# Fitting a nanobody to a DUF397 protein

A single tryptophan lies in a loop of this target, at a site it shares with a phenylalanine and several leucines. The target is a DUF397 domain-containing protein from Kitasatospora, possibly just one domain of it, and the binder is a nanobody. Every structure and binding effect I describe was computed rather than measured.

Target sequence: MPTQIPAPGTDRATWHKARASSGTGGCVEVADFGDLVAVRDSKDLQRPPHLYPRNAWRDFTSRLRALGAVPFTTGQIQVTITADGTIALHDLIHHMAPHHYTAFEWDCFLDGVRSLEPELACA

Starting nanobody: QVQLVESGGGLVQSGDSLRLSCTASGRPFFLYNMGWYRQAPGKRRELVADISVYGTTNYADSVKGRFTISRDNTKDTVYLQMNSLKPEDTAVYYCNAEDVATKENYWGKGTQVTVSS

Backbone model:
């Protein structure tokens, strides 16, 4: 087991994205902190990550996998389609700014969820 | 783990403004509830202001309307803007970080603020 600790003063979360997500533009990124899961938009790092209970995120990704489509709500997590076709991810409990993803970015994430990439569900 | 370094303290006149900064290092800053506490000579340490990971703020009654807490997650820094300072604000001001995933608390060494009349 590695003993290396990330350098101080930097974001040392291990962020995961779907394998289908390319290195241009943005993507859904997920980091596992045990009882909490952080979710961000890699193209907008000024926006704070959402922090969800692990169970809430697991239930959301399970529902997303079962439905294969948006919009829907699972507990505190809501995903919507905006008027311009972007996908908005909302934390209904906290007044955090929603994350906005292009349809392409979201489709890449959905592909990872459908392919059961384990880091995305944090199950 | 995390280290907290306060700066911005000093000697000012009553009515002046002062801005405190606290820079955190260690685990990702977005996991920390951040706070400012102060301790005057002969008194217990008391909460001045805090700001949660979600941006929710809370203030002691004695500083409401005069002090503003804010955070910048890109600089790993929490700020305390102190306006309309009074001699009773004289204290050592301490930065606190609470890791919301582990519930561990970390403290800075403090920065002196002295407000003369």

Numbering runs sequentially along each chain, with no antibody scheme. That tryptophan is the target's W15. At the start, the binder's F30, in CDR1, lay against it and against target F33, A38, P49 and L51. Binder P28 and L31 also met F33, while V53 and Y54, in CDR2, met L51. Each trial mutated the best design so far, which I'll call the template.

## CDR1 and CDR2 around target F33 and L51

Trial 1 was V53N, in CDR2. Here's my read on the prediction: probably a large loss in affinity. The valine had rested against target L51, and with asparagine the binder could no longer be placed reliably. A polar amide is presumably a poor partner for a leucine, since it gives up water and gets no hydrogen bond from that side chain in return.

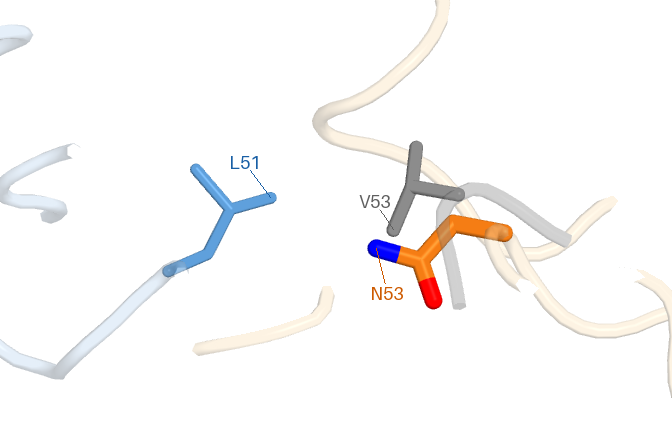
V53N beside target L51, with the old side chain in gray, the new one in orange and the target's residues in blue. Each close-up shows one of several predicted models, with close polar atoms joined by dashes; the text goes by what most predictions agree on, which may be fewer bonds.

Trial 2 paired F30W with L31W in CDR1. After these mutations, the binder was predicted to bind far more loosely. F30 had been nestled among the target's nonpolar side chains, with L31 alongside on target F33, and the variant had no dependable pose. Two indole rings may have been too much bulk, though neither was tested alone.

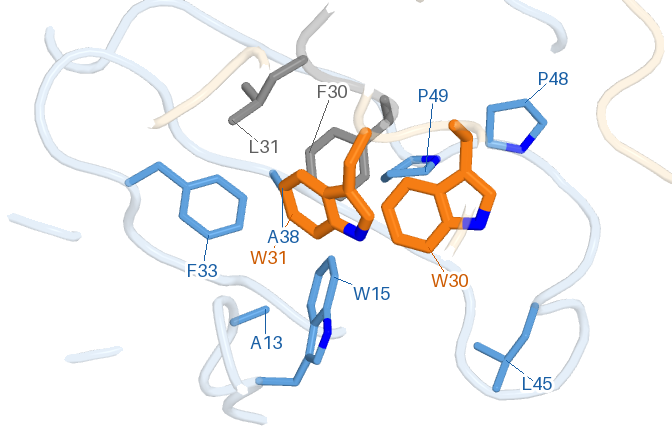
F30W and L31W with target W15, F33, A38, P49 and nearby residues.

Trial 3 combined G26P and P28M in CDR1 with Y54H in CDR2. Predicted binding strength seemed far lower than for the template. G26 had grazed target G9, and P28 had lain against target R12, A13 and F33. Y54 had contacted target L51, H94 and M96 while hydrogen bonding to the L51 backbone. No trustworthy pose emerged, and either the altered prolines or the smaller ring could have been responsible.

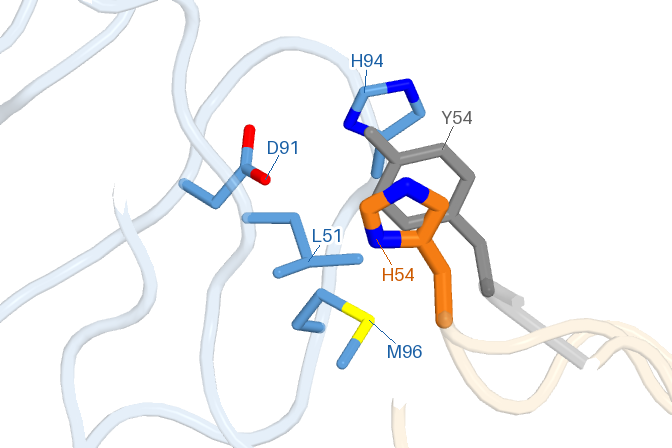
Y54H with target L51, D91, H94 and M96.

Trial 4 brought L31P in CDR1 and A101V in CDR3. In this binder, the pair sharply reduced predicted binding. L31 had leaned on target F33, which A101 only brushed, and the new arrangement was uncertain. Proline removes leucine's reach and constrains the backbone, making it a plausible suspect, but this trial could not separate the two.

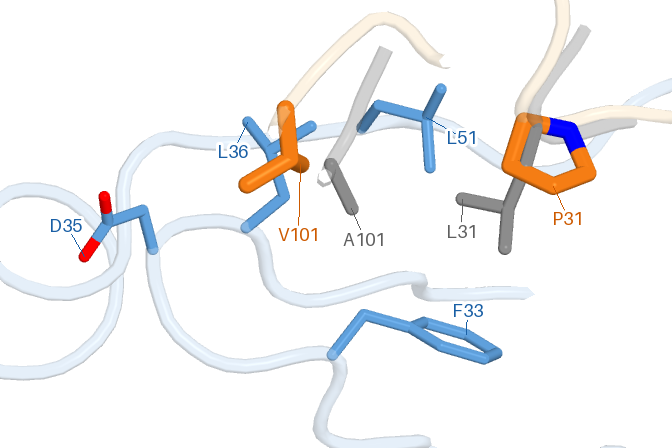
A101V and L31P, laid onto the earlier design's pose, with target F33, D35, L36 and L51.

Trial 5 was Y54L alone. Its effect on modelled binding was strongly detrimental. The tyrosine's contacts with target L51, H94 and M96 gave way to an unresolved pose. Leucine is hydrophobic but has neither a flat ring nor a hydroxyl, so greasiness alone was apparently not enough.

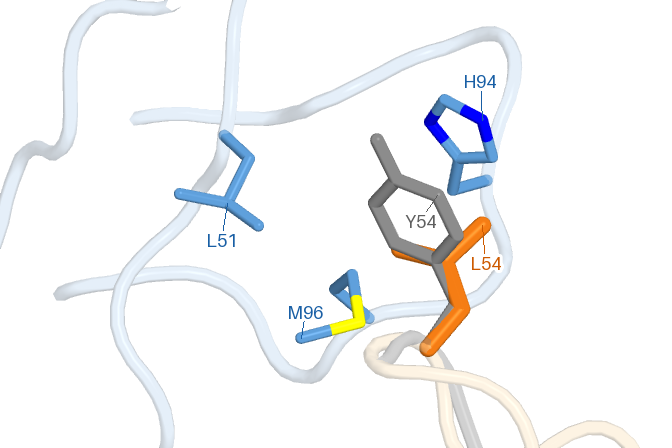
Y54L, laid onto the earlier design's pose, with target L51, H94 and M96.

Trial 6 was Y54Q. Predicted affinity went down steeply, and again the binder found no convincing position. Glutamine can form hydrogen bonds, but it offers little surface to target L51, H94 and M96. Taken with the leucine result, this suggested that the spot suits a large aromatic side chain.

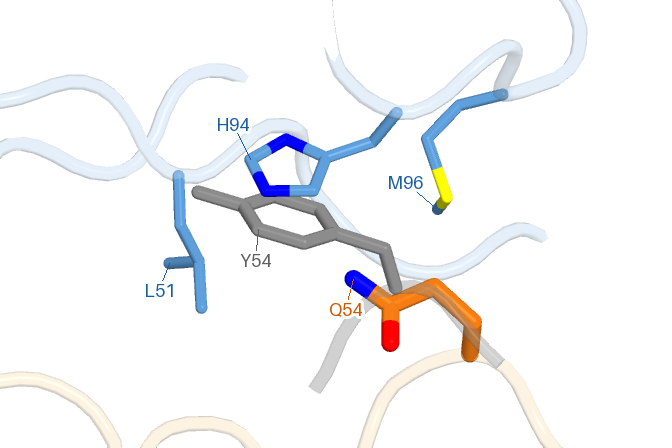
Y54Q with target L51, H94 and M96.

## The interface rim and CDR3

Trial 7 joined F29L in CDR1 to A101L in CDR3. My read on this prediction: probably no real difference. Position 29 had no lasting target contact with either side chain. Where A101 had skimmed target F33, leucine reached target L36, and the binder's framework T74 gained contact with target L45 and a hydrogen bond to Q46. Binder Y54, however, lost its packing against L51. Gains and losses may have cancelled, and the starting design remained the template.

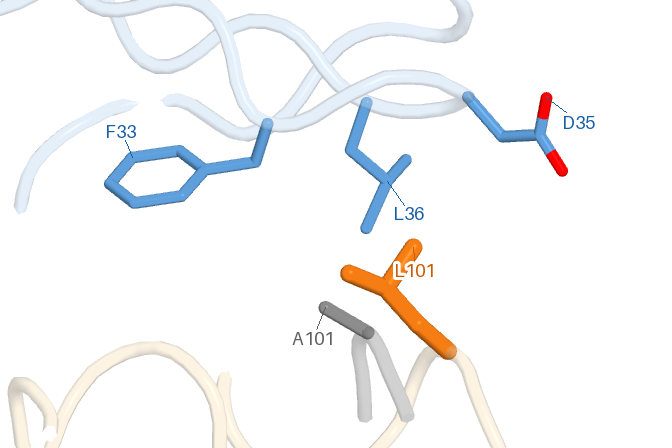
A101L with target F33, D35 and L36.

Trial 8 made G26V in CDR1 and T56K in CDR2. After these mutations, the binder was predicted to bind tighter. Neither new side chain held a steady target contact, and position 26 lost its faint touch on target G9. Instead the pose shifted: binder Q3 met target P6, binder R27 met G9, and binder D99 formed a salt bridge with R12, while binder P28 left A13. The benefit looked indirect, perhaps because replacing a flexible glycine reshaped the loop, but neither mutation was isolated. Both entered the template.

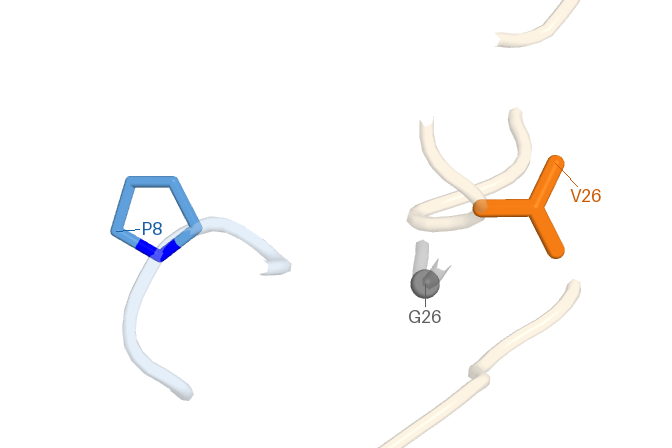
G26V near target P8.

Trial 9 was A101V, this time alone. Predicted binding strength seemed higher than for the template. Alanine had just reached target F33, and valine lightly touched both F33 and L36. Meanwhile binder Q3, R27 and V100 lost contact with target P6, G9 and L36, respectively. A slightly larger nonpolar group may suit this edge, though the contacts hardly explain the gain. The valine was carried forward, and its result pointed suspicion further toward L31P in trial 4.

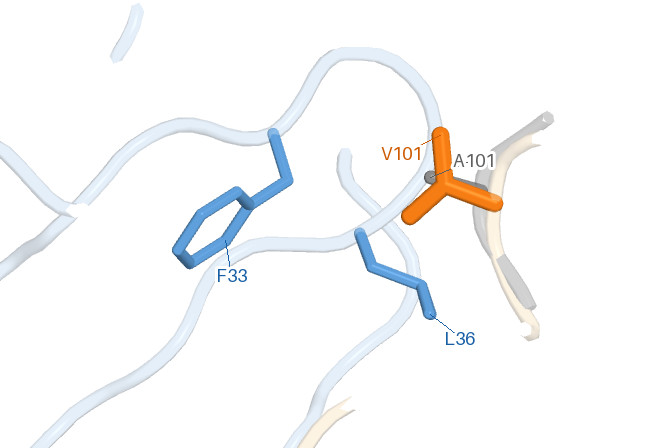
A101V with target F33 and L36.

Trial 10 combined Y32L in CDR1 with G55L in CDR2. In this binder, the pair did not appreciably alter predicted binding. Y32 had brushed target R12, whereas its replacement made no steady contact. The new leucine at 55 reached target M96, which glycine had not, but binder Y54 lost that same methionine. As the pose moved, binder R27 left target D11 and the D99 salt bridge to R12 disappeared. The new contact looked like an exchange, and the template stayed as it was.

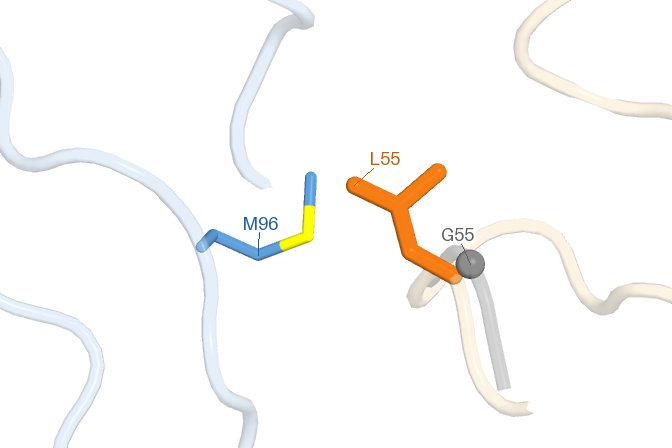
G55L beside target M96.

## The CDR loops across the hydrophobic face

Trial 11 introduced L31W and Y32F in CDR1 and D99Y in CDR3. Their effect on modelled binding was severely detrimental. L31 had by now been contacting both target F33 and L51, Y32 had grazed R12, and D99 had paired with that arginine's charge. The variant could not be positioned with confidence. Since trial 10 had shed the salt bridge at little apparent cost, crowding at 31 is a reasonable guess, but only a guess.

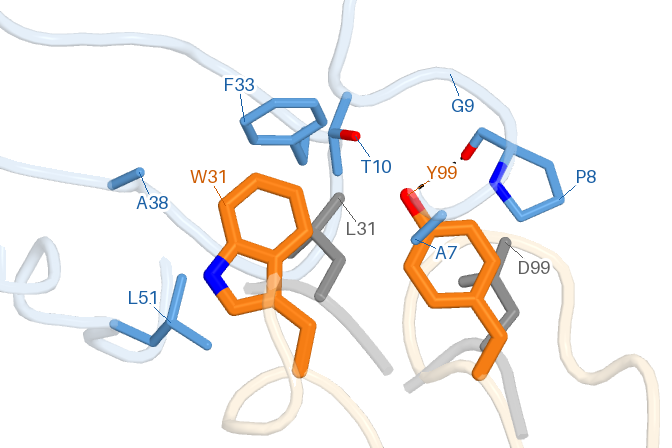
L31W and D99Y with target F33, A38, L51 and the stretch from A7 to T10.

Trial 12 made L31N, Y54V and T102S, one in each CDR. Predicted affinity went far down, leaving no reliable pose. Binder T102 had only skimmed target R12, but L31 and Y54 had both contacted target L51, along with F33 for the former and H94 and M96 for the latter. Making one polar and the other small probably stripped away much of that cover.

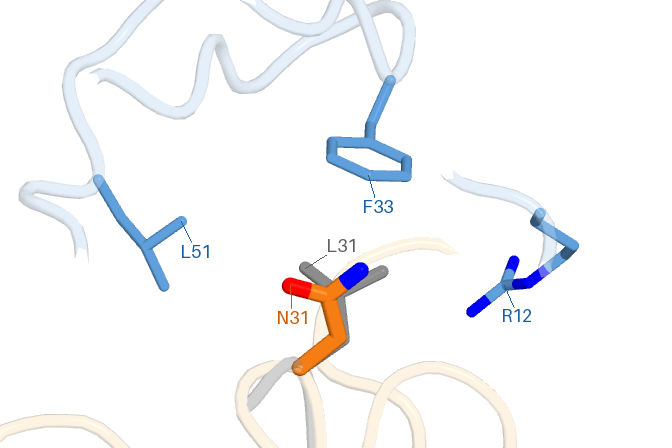
L31N, laid onto the earlier design's pose, with target R12, F33 and L51.

Trial 13 put V53T in CDR2 and E98F and V101P in CDR3. My read on the prediction: probably a large loss in affinity. Yet threonine still met target L51, proline still brushed F33 and L36, and position 98 had no steady contact before or after. The pose shifted, with binder P28 regaining target A13 and binder T74 losing Q46. Those changes don't account for so large a drop. A hydroxyl against leucine, or a proline stiffening CDR3, might have contributed.

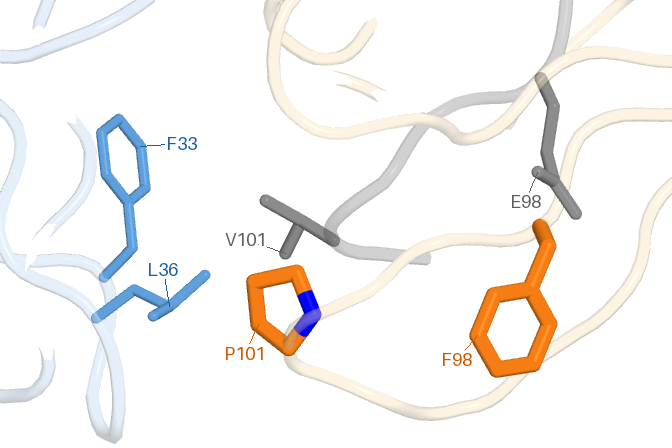
V101P and E98F with target F33 and L36.

Trial 14 paired R27L in CDR1 with Y54L in CDR2. After these mutations, the binder was expected to bind much more loosely. R27 had lain against target D11, Y54 had held its usual place by target L51, H94 and M96, and no credible pose remained. Y54L had been very costly alone, so this said little about R27.

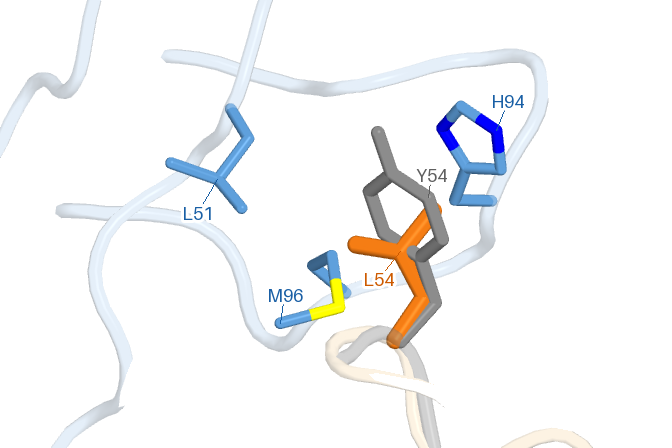
Y54L, laid onto the earlier design's pose, with target L51, H94 and M96.

Trial 15 made V53L and the reversion K56T, both in CDR2. Predicted binding strength seemed far below the template's. Leucine kept the valine's contact with target L51, and position 56 still had no steady partner. Binder R27 gained target G9, while binder P28 lost R12. The contacts leave the size of the loss unexplained. Position 53 may need valine's compact shape as well as its nonpolar character, or the lysine may have been helping indirectly.

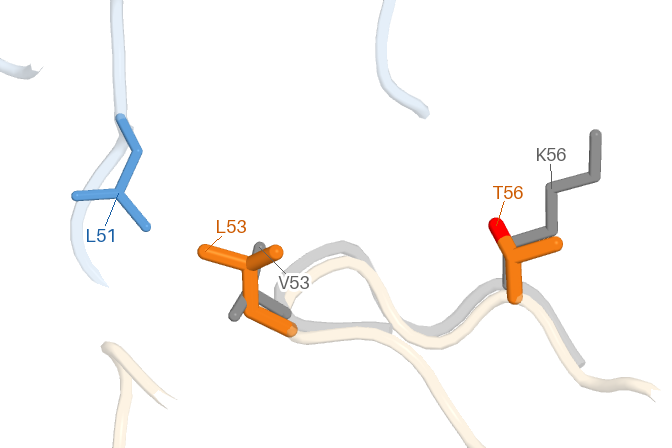
V53L and K56T with target L51.

## CDR1 and the loop around target W15

Trial 16 was P28W, in CDR1. In this binder, it reduced predicted binding. Proline had contacted target R12 and F33. Tryptophan kept F33, added W15 and T10, and hydrogen bonded to the T10 backbone. But the pose shifted, and binder D99 lost its salt bridge to R12. The extra contacts apparently did not repay the rearrangement, and the template was unchanged.

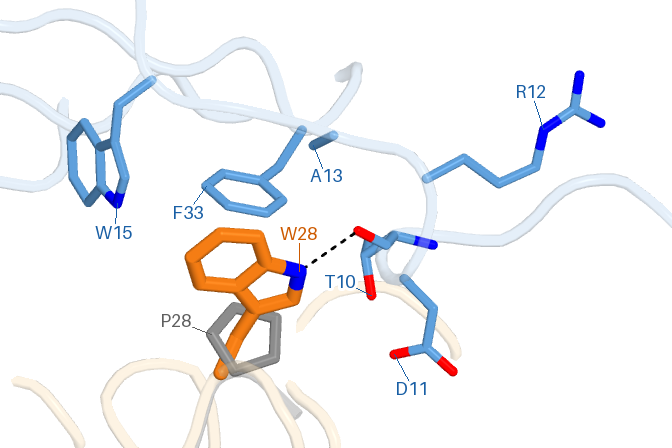
P28W with target T10, D11, R12, A13, W15 and F33.

Trial 17 combined P28W and Y32L in CDR1 with E98F in CDR3. Their effect on modelled binding was favorable. In place of proline's contacts with target R12 and F33, the tryptophan now lay along A13, T14, W15 and F33. Position 32 lost its light touch on R12, and neither it nor 98 held a steady target contact. In the shifted pose, binder R27 traded its packing against target D11 for hydrogen bonds to the backbones of D11 and A13, and binder V101 settled against F33.

The D99 salt bridge was lost here too, so its loss alone could not explain trial 16. I infer that Y32L, E98F or both let the tryptophan sit differently, although their shares are unknown. All three mutations were kept.

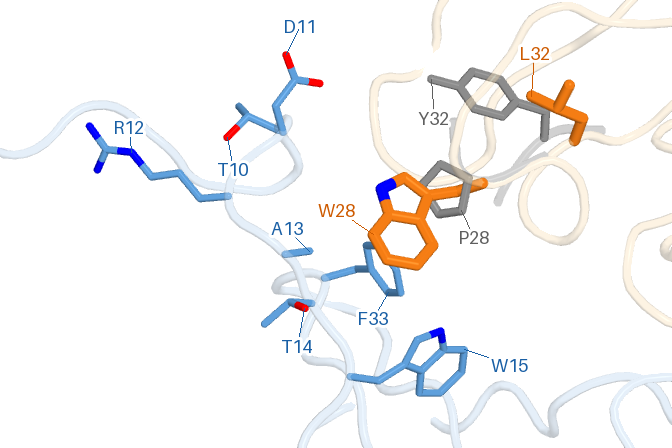
P28W and Y32L with target T10 through W15 and F33.

## What this target wants from a binder

The design from trial 17 was the best overall, carrying G26V, P28W, Y32L, T56K, E98F and A101V. Its interface was modelled with confidence, and its predicted binding was far stronger than the starting nanobody's.

Final sequence: QVQLVESGGGLVQSGDSLRLSCTASVRWFFLLNMGWYRQAPGKRRELVADISVYGKTNYADSVKGRFTISRDNTKDTVYLQMNSLKPEDTAVYYCNAFDVVTKENYWGKGTQVTVSS

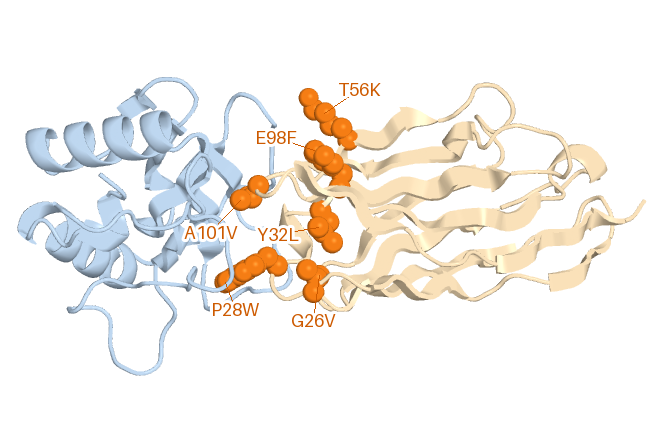
The final complex, with the target in pale blue, the binder in pale orange and side chains that differ from the start as orange spheres.

The predictions favor closely fitted hydrophobic cover over target W15, F33 and L51. The binder supplied it with phenylalanine at 30, leucine at 31, a compact valine at 53 and tyrosine at 54. That tyrosine still spanned target L51, H94 and M96 in the final model, though without its earlier hydrogen bond.

Around this core, they favor valine at binder position 101 against target F33, and tryptophan at 28 against W15, the latter only when accompanied by the changes at 32 and 98. Binder R27 hydrogen bonded to the target's backbone and T74 rested on target Q46, whereas the salt bridge to target R12 appeared dispensable.

The predictions argue against a polar residue at binder position 53 and against giving up the tyrosine at 54. They also discourage extra bulk at 30 or 53 and replacing L31, although those changes were tested only in combination. An added contact did not guarantee better predicted binding, so each mutation is best judged together with its neighbors and the pose they produce.